Researcher: The site is a mostly helical surface where hydrophobic side chains lie among lysines, arginines and glutamates. How does a nanobody cover the greasy parts while accommodating the charges around them?

The target is an archaeal HTH cro/C1-type domain-containing protein, possibly just one domain of it: MQMLCEKLAKFSIPAVRIAVSDTLYGNYKFSQETIASKLGVAQPAVYKYLRGKYSERVSMVTNFIKSNGIHEPIAKAIISGSDTLKVQEMIERLASSRKVSAYCNSLIKSGK

The starting nanobody is: EVQLVESGGGLVQAGGSLRLSCVASGIPEGSYMLAWYRQPPGNERDWVATIFGDSPYYADSVKGRFTVSRDNAKNTLYLQMNSLEPEDTATYYCWDLGDLIWGQGTLVTVSS

Backbone model:
């Protein structure tokens, strides 16, 4: 469905990545280079995540994720040595989960 | 409605073993990510283990002693706890990250 693919690309996947990046950088003192490697993204993307360079809608989904702590098991898996492909699968599955998808849909419907 | 019910907790001597169960009921859309957390008396809830699909991840404090597994036919998540120590004393909770549902907890007491 186009709306699901659009949500994943625009809001939910970036939001999970941001929440995980904030935890790894702030709590575990990972370098931006290490975060980028663990997430399988370019370093400029991590720079933007950590500097808050993203839309208000992405910020709202990120705050939903953080307030519910659902990014934490992914951060812990990274710390425990999970490979990049497994981490990417975890992020995609969480981003498409029932509660994250419902929250993201509510934002799109409200026009926010 | 989704419900999680933990069982299998109790009093055990140090060095002993317990197996906890977490039975999911309600919507049968399989949760891809389930987790065990524990809350020691007077402390915050700590991550213990996550199962992502069939791939387990563990906190360093429990690696080699605890094993997480699932039985999809029974909608049940297990935590096999071996070589228990007094510091493992806690209320153990299972968590469905996709539905943001916590179980009620089951108390594990490990005596010297």
């Amino acid at each position: 469905m186009q709306m699901l693919c659009e949500k994943l690309a625009k809001f939910s996947i970036p939001a999970v990545r941001i929440a995980v990046s904030d935890t790894l950088y702030g709590n575990y003192k990972f370098s931006q280079e290490t975060i980028a490697s663990k997430l399988g993204v370019a370093q400029p993307a991590v720079y933007k995540y950590l500097r808050g360079k993203y839309s208000e809608r992405v910020s709202m989904v990120t705050n939903f994720i953080k307030s519910n702590g659902i990014h934490e098991p992914i951060a812990k898996a990274i710390i425990s040595g999970s490979d990049t492909l497994k981490v990417q699968e975890m992020i995609e599955r969480l981003a498409s989960s029932r509660k994250v998808s419902a929250y993201c849909n509510s934002l799109i419907k409200s026009g926010k | 409605e989704v419900q999680l019910v933990e069982s299998g907790g109790g009093l055990v001597q140090a060095g002993g073993s317990l197996r906890l169960s977490c039975v999911a009921s309600g919507i049968p859309e399989g949760s891809y990510m389930l987790a065990w957390y524990r809350q020691p008396p007077g402390n915050e809830r700590d991550w213990v283990a996550t199962i992502f699909g069939d791939s387990p991840y563990y906190a360093d404090s429990v690696k080699g002693r605890f094993t997480v597994s699932r039985d999809n036919a029974k909608n049940t998540l297990y935590l096999q706890m071996n070589s228990l120590e007094p510091e493992d004393t806690a209320t153990y909770y299972c968590w469905d990250l996709g539905d943001l549902i916590w179980g009620q907890g089951t108390l594990v007491t490990v005596s010297s």

Modeller: Every structure and outcome here is a computed prediction, with nothing measured at the bench. Numbering runs sequentially along each chain, without an antibody scheme. All the substitutions are in the binder, and each round is compared with the current lead.

Researcher: What does I27Y in CDR1 do?

Modeller: It makes the design less likely to bind, by the model. Isoleucine only grazes target R98, and tyrosine finds no steady partner. Binder M33 also loses target M90, and binder W95 loses target G69, so the ring may disturb its surroundings. The starting design remains the lead.

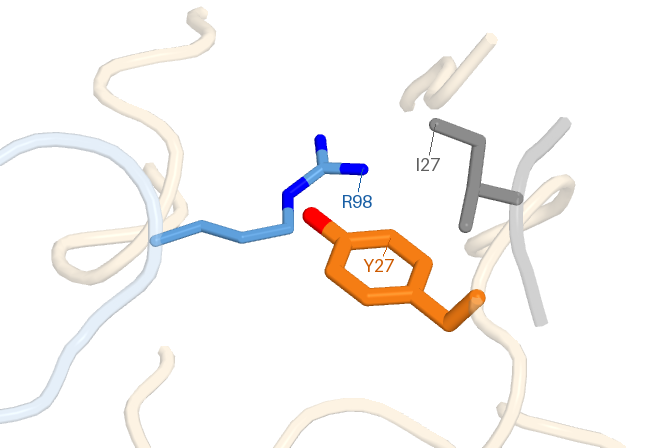
Close-up of I27Y near target R98, with the old side chain gray, the new one orange and target residues blue. Dashes in these pictures mark polar contacts in a single prediction; the text follows the consensus of the predictions, so the two can differ.

Researcher: And L100I, in CDR3?

Modeller: By the model, this design is more likely to bind, and it becomes the current lead. Leucine rests against target N68, I70 and K99. Isoleucine keeps those and adds F64, while binder M33 moves from target M90 to R93 and L94. Branching nearer the backbone seems to suit this partly hydrophobic patch.

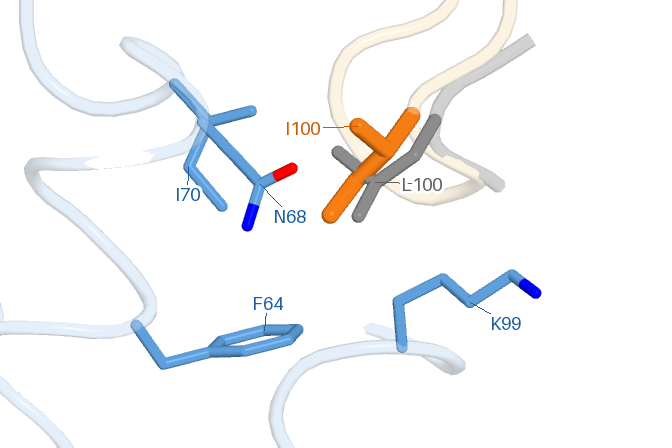
L100I with target F64, N68, I70 and K99.

Researcher: What about Y57I in CDR2?

Modeller: The predicted likelihood of binding hardly changes. Tyrosine lies against target A77, S82 and M90, and isoleucine retains A77 and M90. An aliphatic group apparently covers that nonpolar pair well enough. The lead keeps tyrosine.

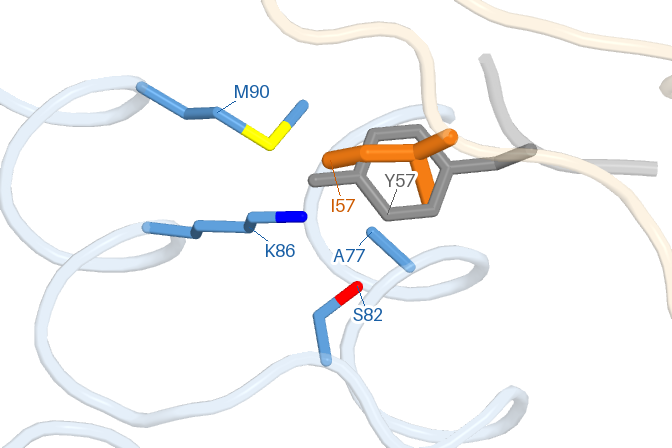
Y57I with target A77, S82, K86 and M90.

Researcher: How does F52M, in the same loop, fare?

Modeller: The model rates it far less likely to bind. Both side chains touch target M90, but the pose shifts. Binder M33 loses target R93, binder L97 loses target P73, and the hydrogen bond from binder S55 to target K86 goes. A rigid ring may brace the interface as flexible methionine cannot, so phenylalanine stays.

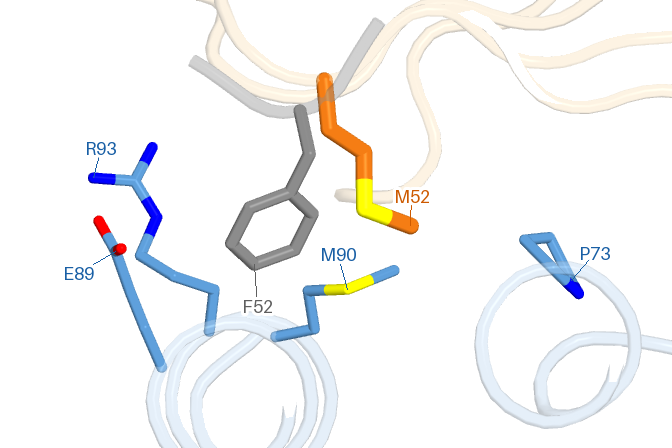
F52M with target P73, E89, M90 and R93.

Researcher: What happens with Y32K in CDR1?

Modeller: Binding becomes far less likely, by the model. Tyrosine hydrogen-bonds to target E89 and leans on R93. Lysine makes a salt bridge with E89 but gives up R93. The binder shifts, with its W47 and T50 meeting target P73 while its W95 and L97 leave it. The ion pair probably cannot make up for losing a ring beside the arginine, and the lead is unchanged.

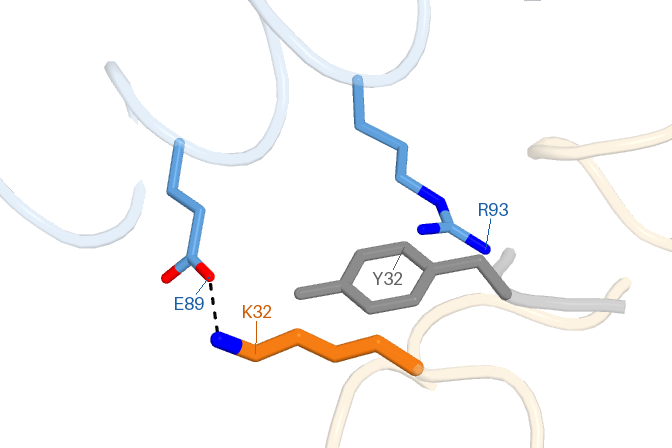
Y32K with target E89 and R93.

Researcher: And L97G in CDR3?

Modeller: This design is far less likely to bind, by the model, and is set aside. Leucine covers target P73, whereas glycine makes a backbone hydrogen bond with target K99 in an altered pose. Binder W95 also leaves P73, and the salt bridge from binder D99 to target R98 breaks. Removing the side chain plausibly takes away a hydrophobic support and loosens the loop.

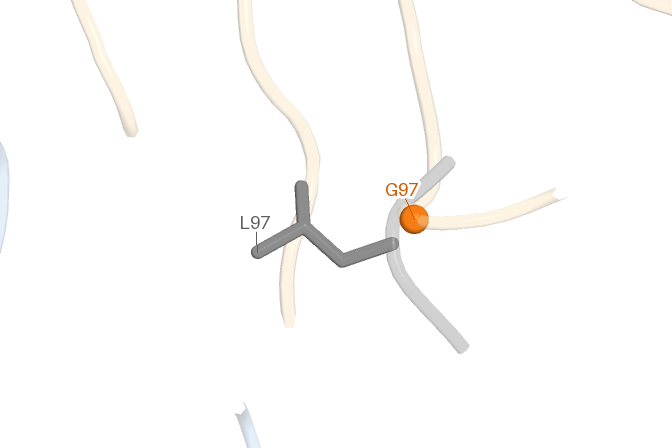
L97G, with the old binder laid onto the new pose and no target residue close enough to draw.

Researcher: What does W95L, also in CDR3, do?

Modeller: It leaves the design about as likely to bind, by the model. Tryptophan spans target G69, I70 and P73, while leucine holds no lasting contact. The contacts don't explain why that loss costs so little. The lead retains tryptophan.

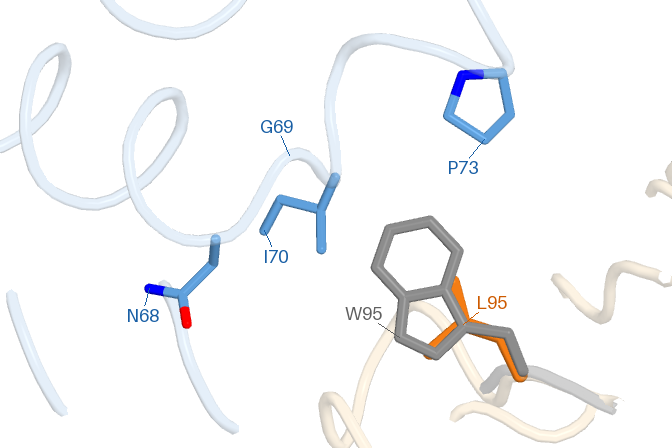
W95L with target N68, G69, I70 and P73.

Researcher: How about M33D in CDR1?

Modeller: The model makes it far less likely to bind. Methionine nestles against target R93 and L94. With aspartate, no reliable bound arrangement emerges, so its contacts are unknown. Despite the nearby arginine, a short charged group is probably costly to bury beside leucine. Methionine stays.

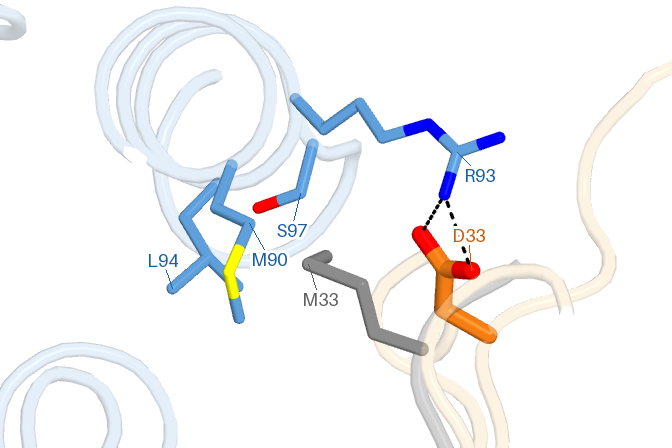
M33D with target M90, R93, L94 and S97.

Researcher: What comes of D99N in CDR3?

Modeller: A design more likely to bind, by the model, so the current lead now carries L100I/D99N. Aspartate's salt bridge with target R98 becomes a hydrogen bond from asparagine. Elsewhere, binder T50 reaches target P73, and binder Y57 hydrogen-bonds to target S82. A neutral amide may satisfy the arginine at a lower cost in shed water, though the distant gains could matter too.

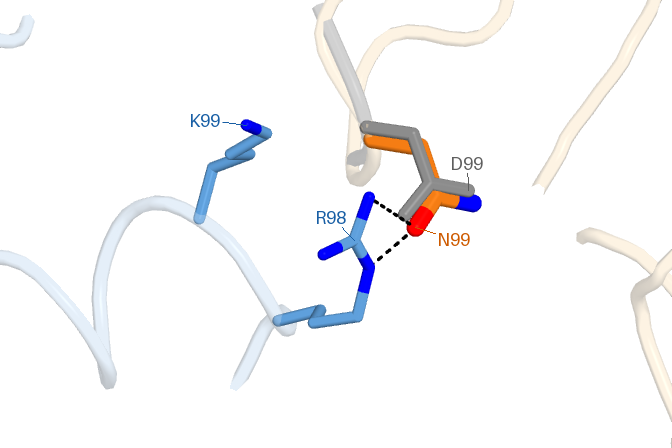
D99N with target R98 and K99.

Researcher: And S31T in CDR1?

Modeller: The model sees essentially the same chance of binding. Neither serine nor threonine engages the target steadily, so the extra methyl seems to have nothing to cover. Serine is kept.

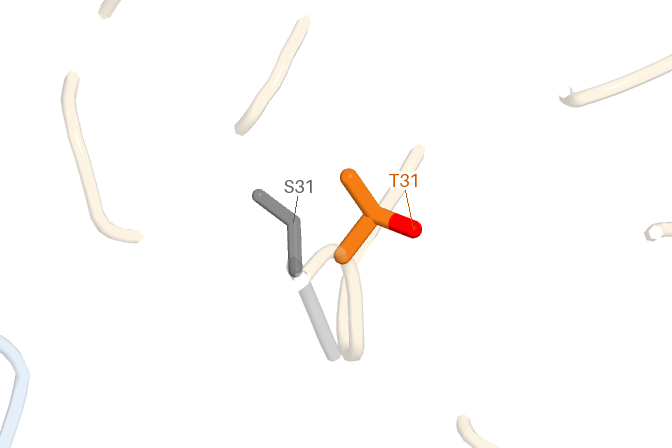
S31T, with no target residue close enough to draw.

Researcher: What about Y32R next door?

Modeller: By the model, it is far less likely to bind. Tyrosine touches target E89 and R93 and hydrogen-bonds to E89, but arginine yields no dependable pose. As with lysine, a positive charge may sit badly beside target R93. The lead keeps tyrosine.

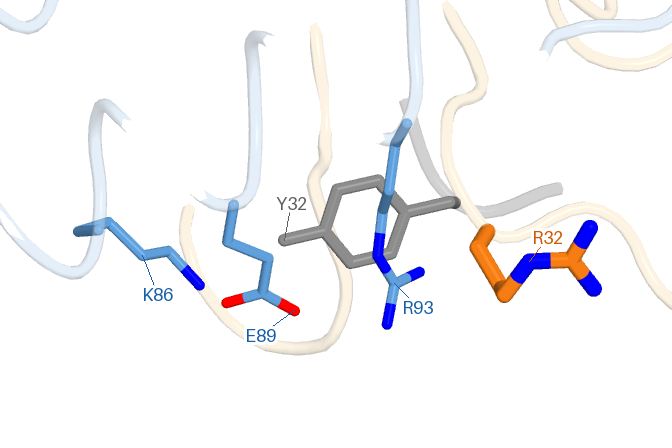
Y32R with target K86, E89 and R93.

Researcher: How does P28D in CDR1 compare?

Modeller: It is neither more nor less likely to bind to any clear degree, by the model. Proline has no stable target contact, and aspartate gains none. The charge is presumably tolerated because it lies outside the interface. Proline remains.

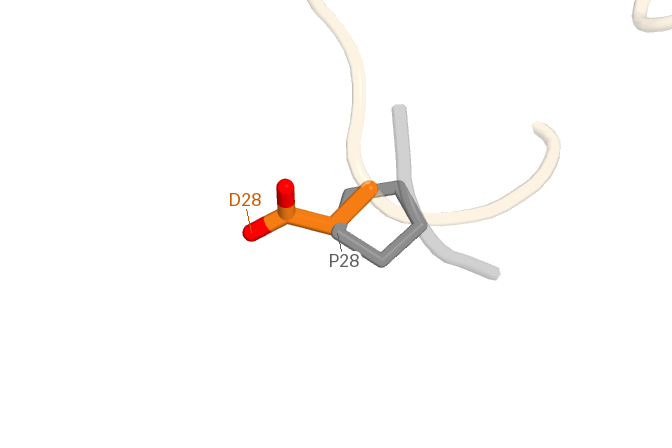
P28D, with no target residue close enough to draw.

Researcher: And G98E in CDR3?

Modeller: The modelled chance of binding stays about level. Glycine's backbone hydrogen-bonds to that of target K99, while glutamate instead touches target S97 and forms no salt bridge. One contact may simply offset the other, and the substitution is not carried forward.

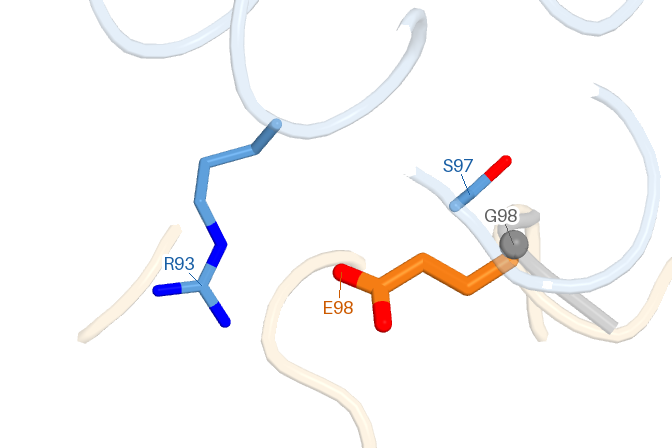
G98E with target R93 and S97.

Researcher: What does Y32L do?

Modeller: The design is less likely to bind, by the model. Leucine holds neither of tyrosine's partners, target E89 and R93, and binder F52 loses target P73. The penalty is smaller than with lysine or arginine. Together they suggest that losing tyrosine hurts and adding positive charge hurts further. Tyrosine stays.

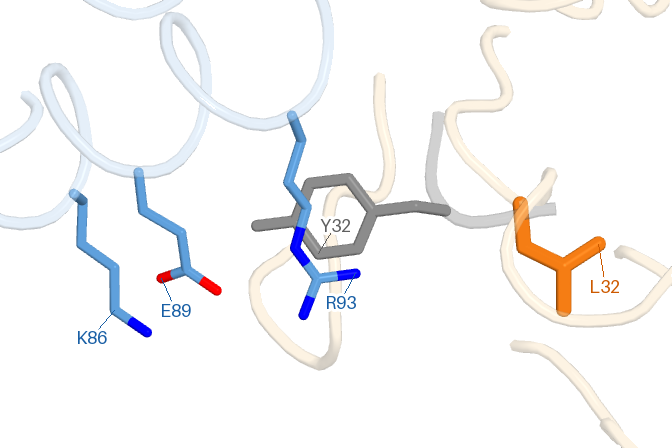
Y32L with target K86, E89 and R93.

Researcher: How does L97V in CDR3 fare?

Modeller: The model finds it more likely to bind, and it joins the current lead. Valine keeps leucine's contact with target P73 and adds I70. Binder M33 trades target L94 for I74 and M90, and binder F52 gains target K86. Binder T50 leaves P73, and binder Y32 loses its hydrogen bond to target E89. Given the glycine result, this position seems to need a hydrophobic side chain, with a compact one seating better.

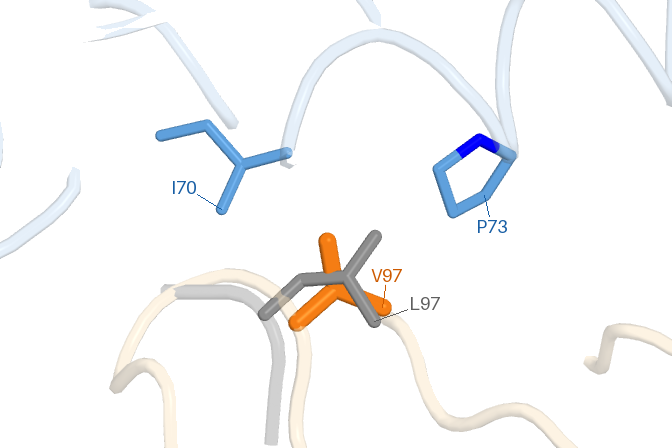
L97V with target I70 and P73.

Researcher: And Y58M in CDR2?

Modeller: It is about as likely to bind as the lead, by the model. Tyrosine and methionine both only brush target S80, so the side chain probably matters little here. Tyrosine is retained.

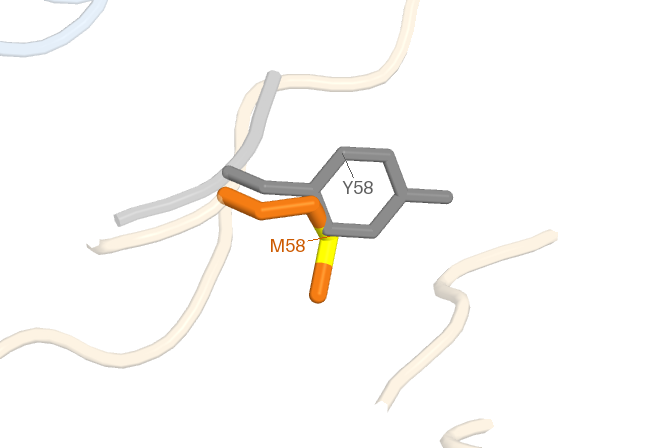
Y58M, with no target residue close enough to draw.

Researcher: Which design comes out best overall?

Modeller: The one carrying L97V/D99N/L100I. By the model, it is far more likely to bind than the start, and its interface is predicted with confidence.

Its sequence is: EVQLVESGGGLVQAGGSLRLSCVASGIPEGSYMLAWYRQPPGNERDWVATIFGDSPYYADSVKGRFTVSRDNAKNTLYLQMNSLEPEDTATYYCWDVGNIIWGQGTLVTVSS

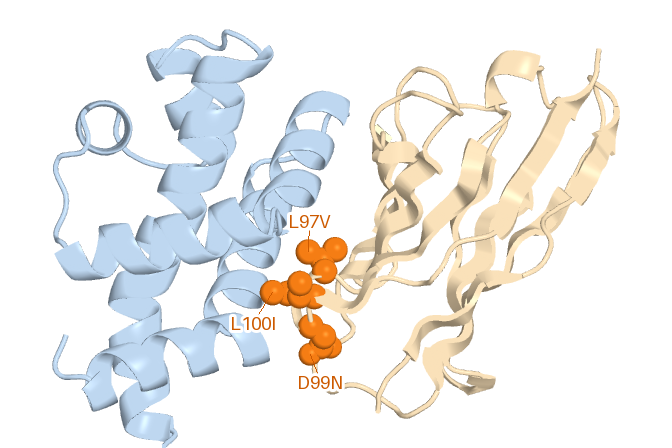
The whole final complex, with the target pale blue, the binder pale orange and side chains that differ from the start as orange spheres.

Researcher: So what does this target want from a binder?

Modeller: In CDR3, the predictions favor branched hydrophobic side chains: valine at 97 against target I70 and P73, and isoleucine at 100 reaching target F64. Between them, they prefer a neutral amide at 99 to aspartate as the partner for target R98.

They also favor keeping binder Y32 against target R93, binder M33 against target I74 and M90, and binder F52 over target K86, E89, M90 and R93. The tyrosine's ring may matter more than its hydrogen bond, which the best design lacks. Binder W47 meets target K76 but is untested. Binder positions 57 and 95 touch the target yet accept the aliphatic replacements tried, and 28, 31, 58 and 98 each tolerate a change.

The predictions argue against positive charge or leucine at binder position 32, aspartate at 33, methionine at 52, glycine at 97 and tyrosine at 27. Although the site is rich in charges, they favor close hydrophobic fit over the salt bridges seen here.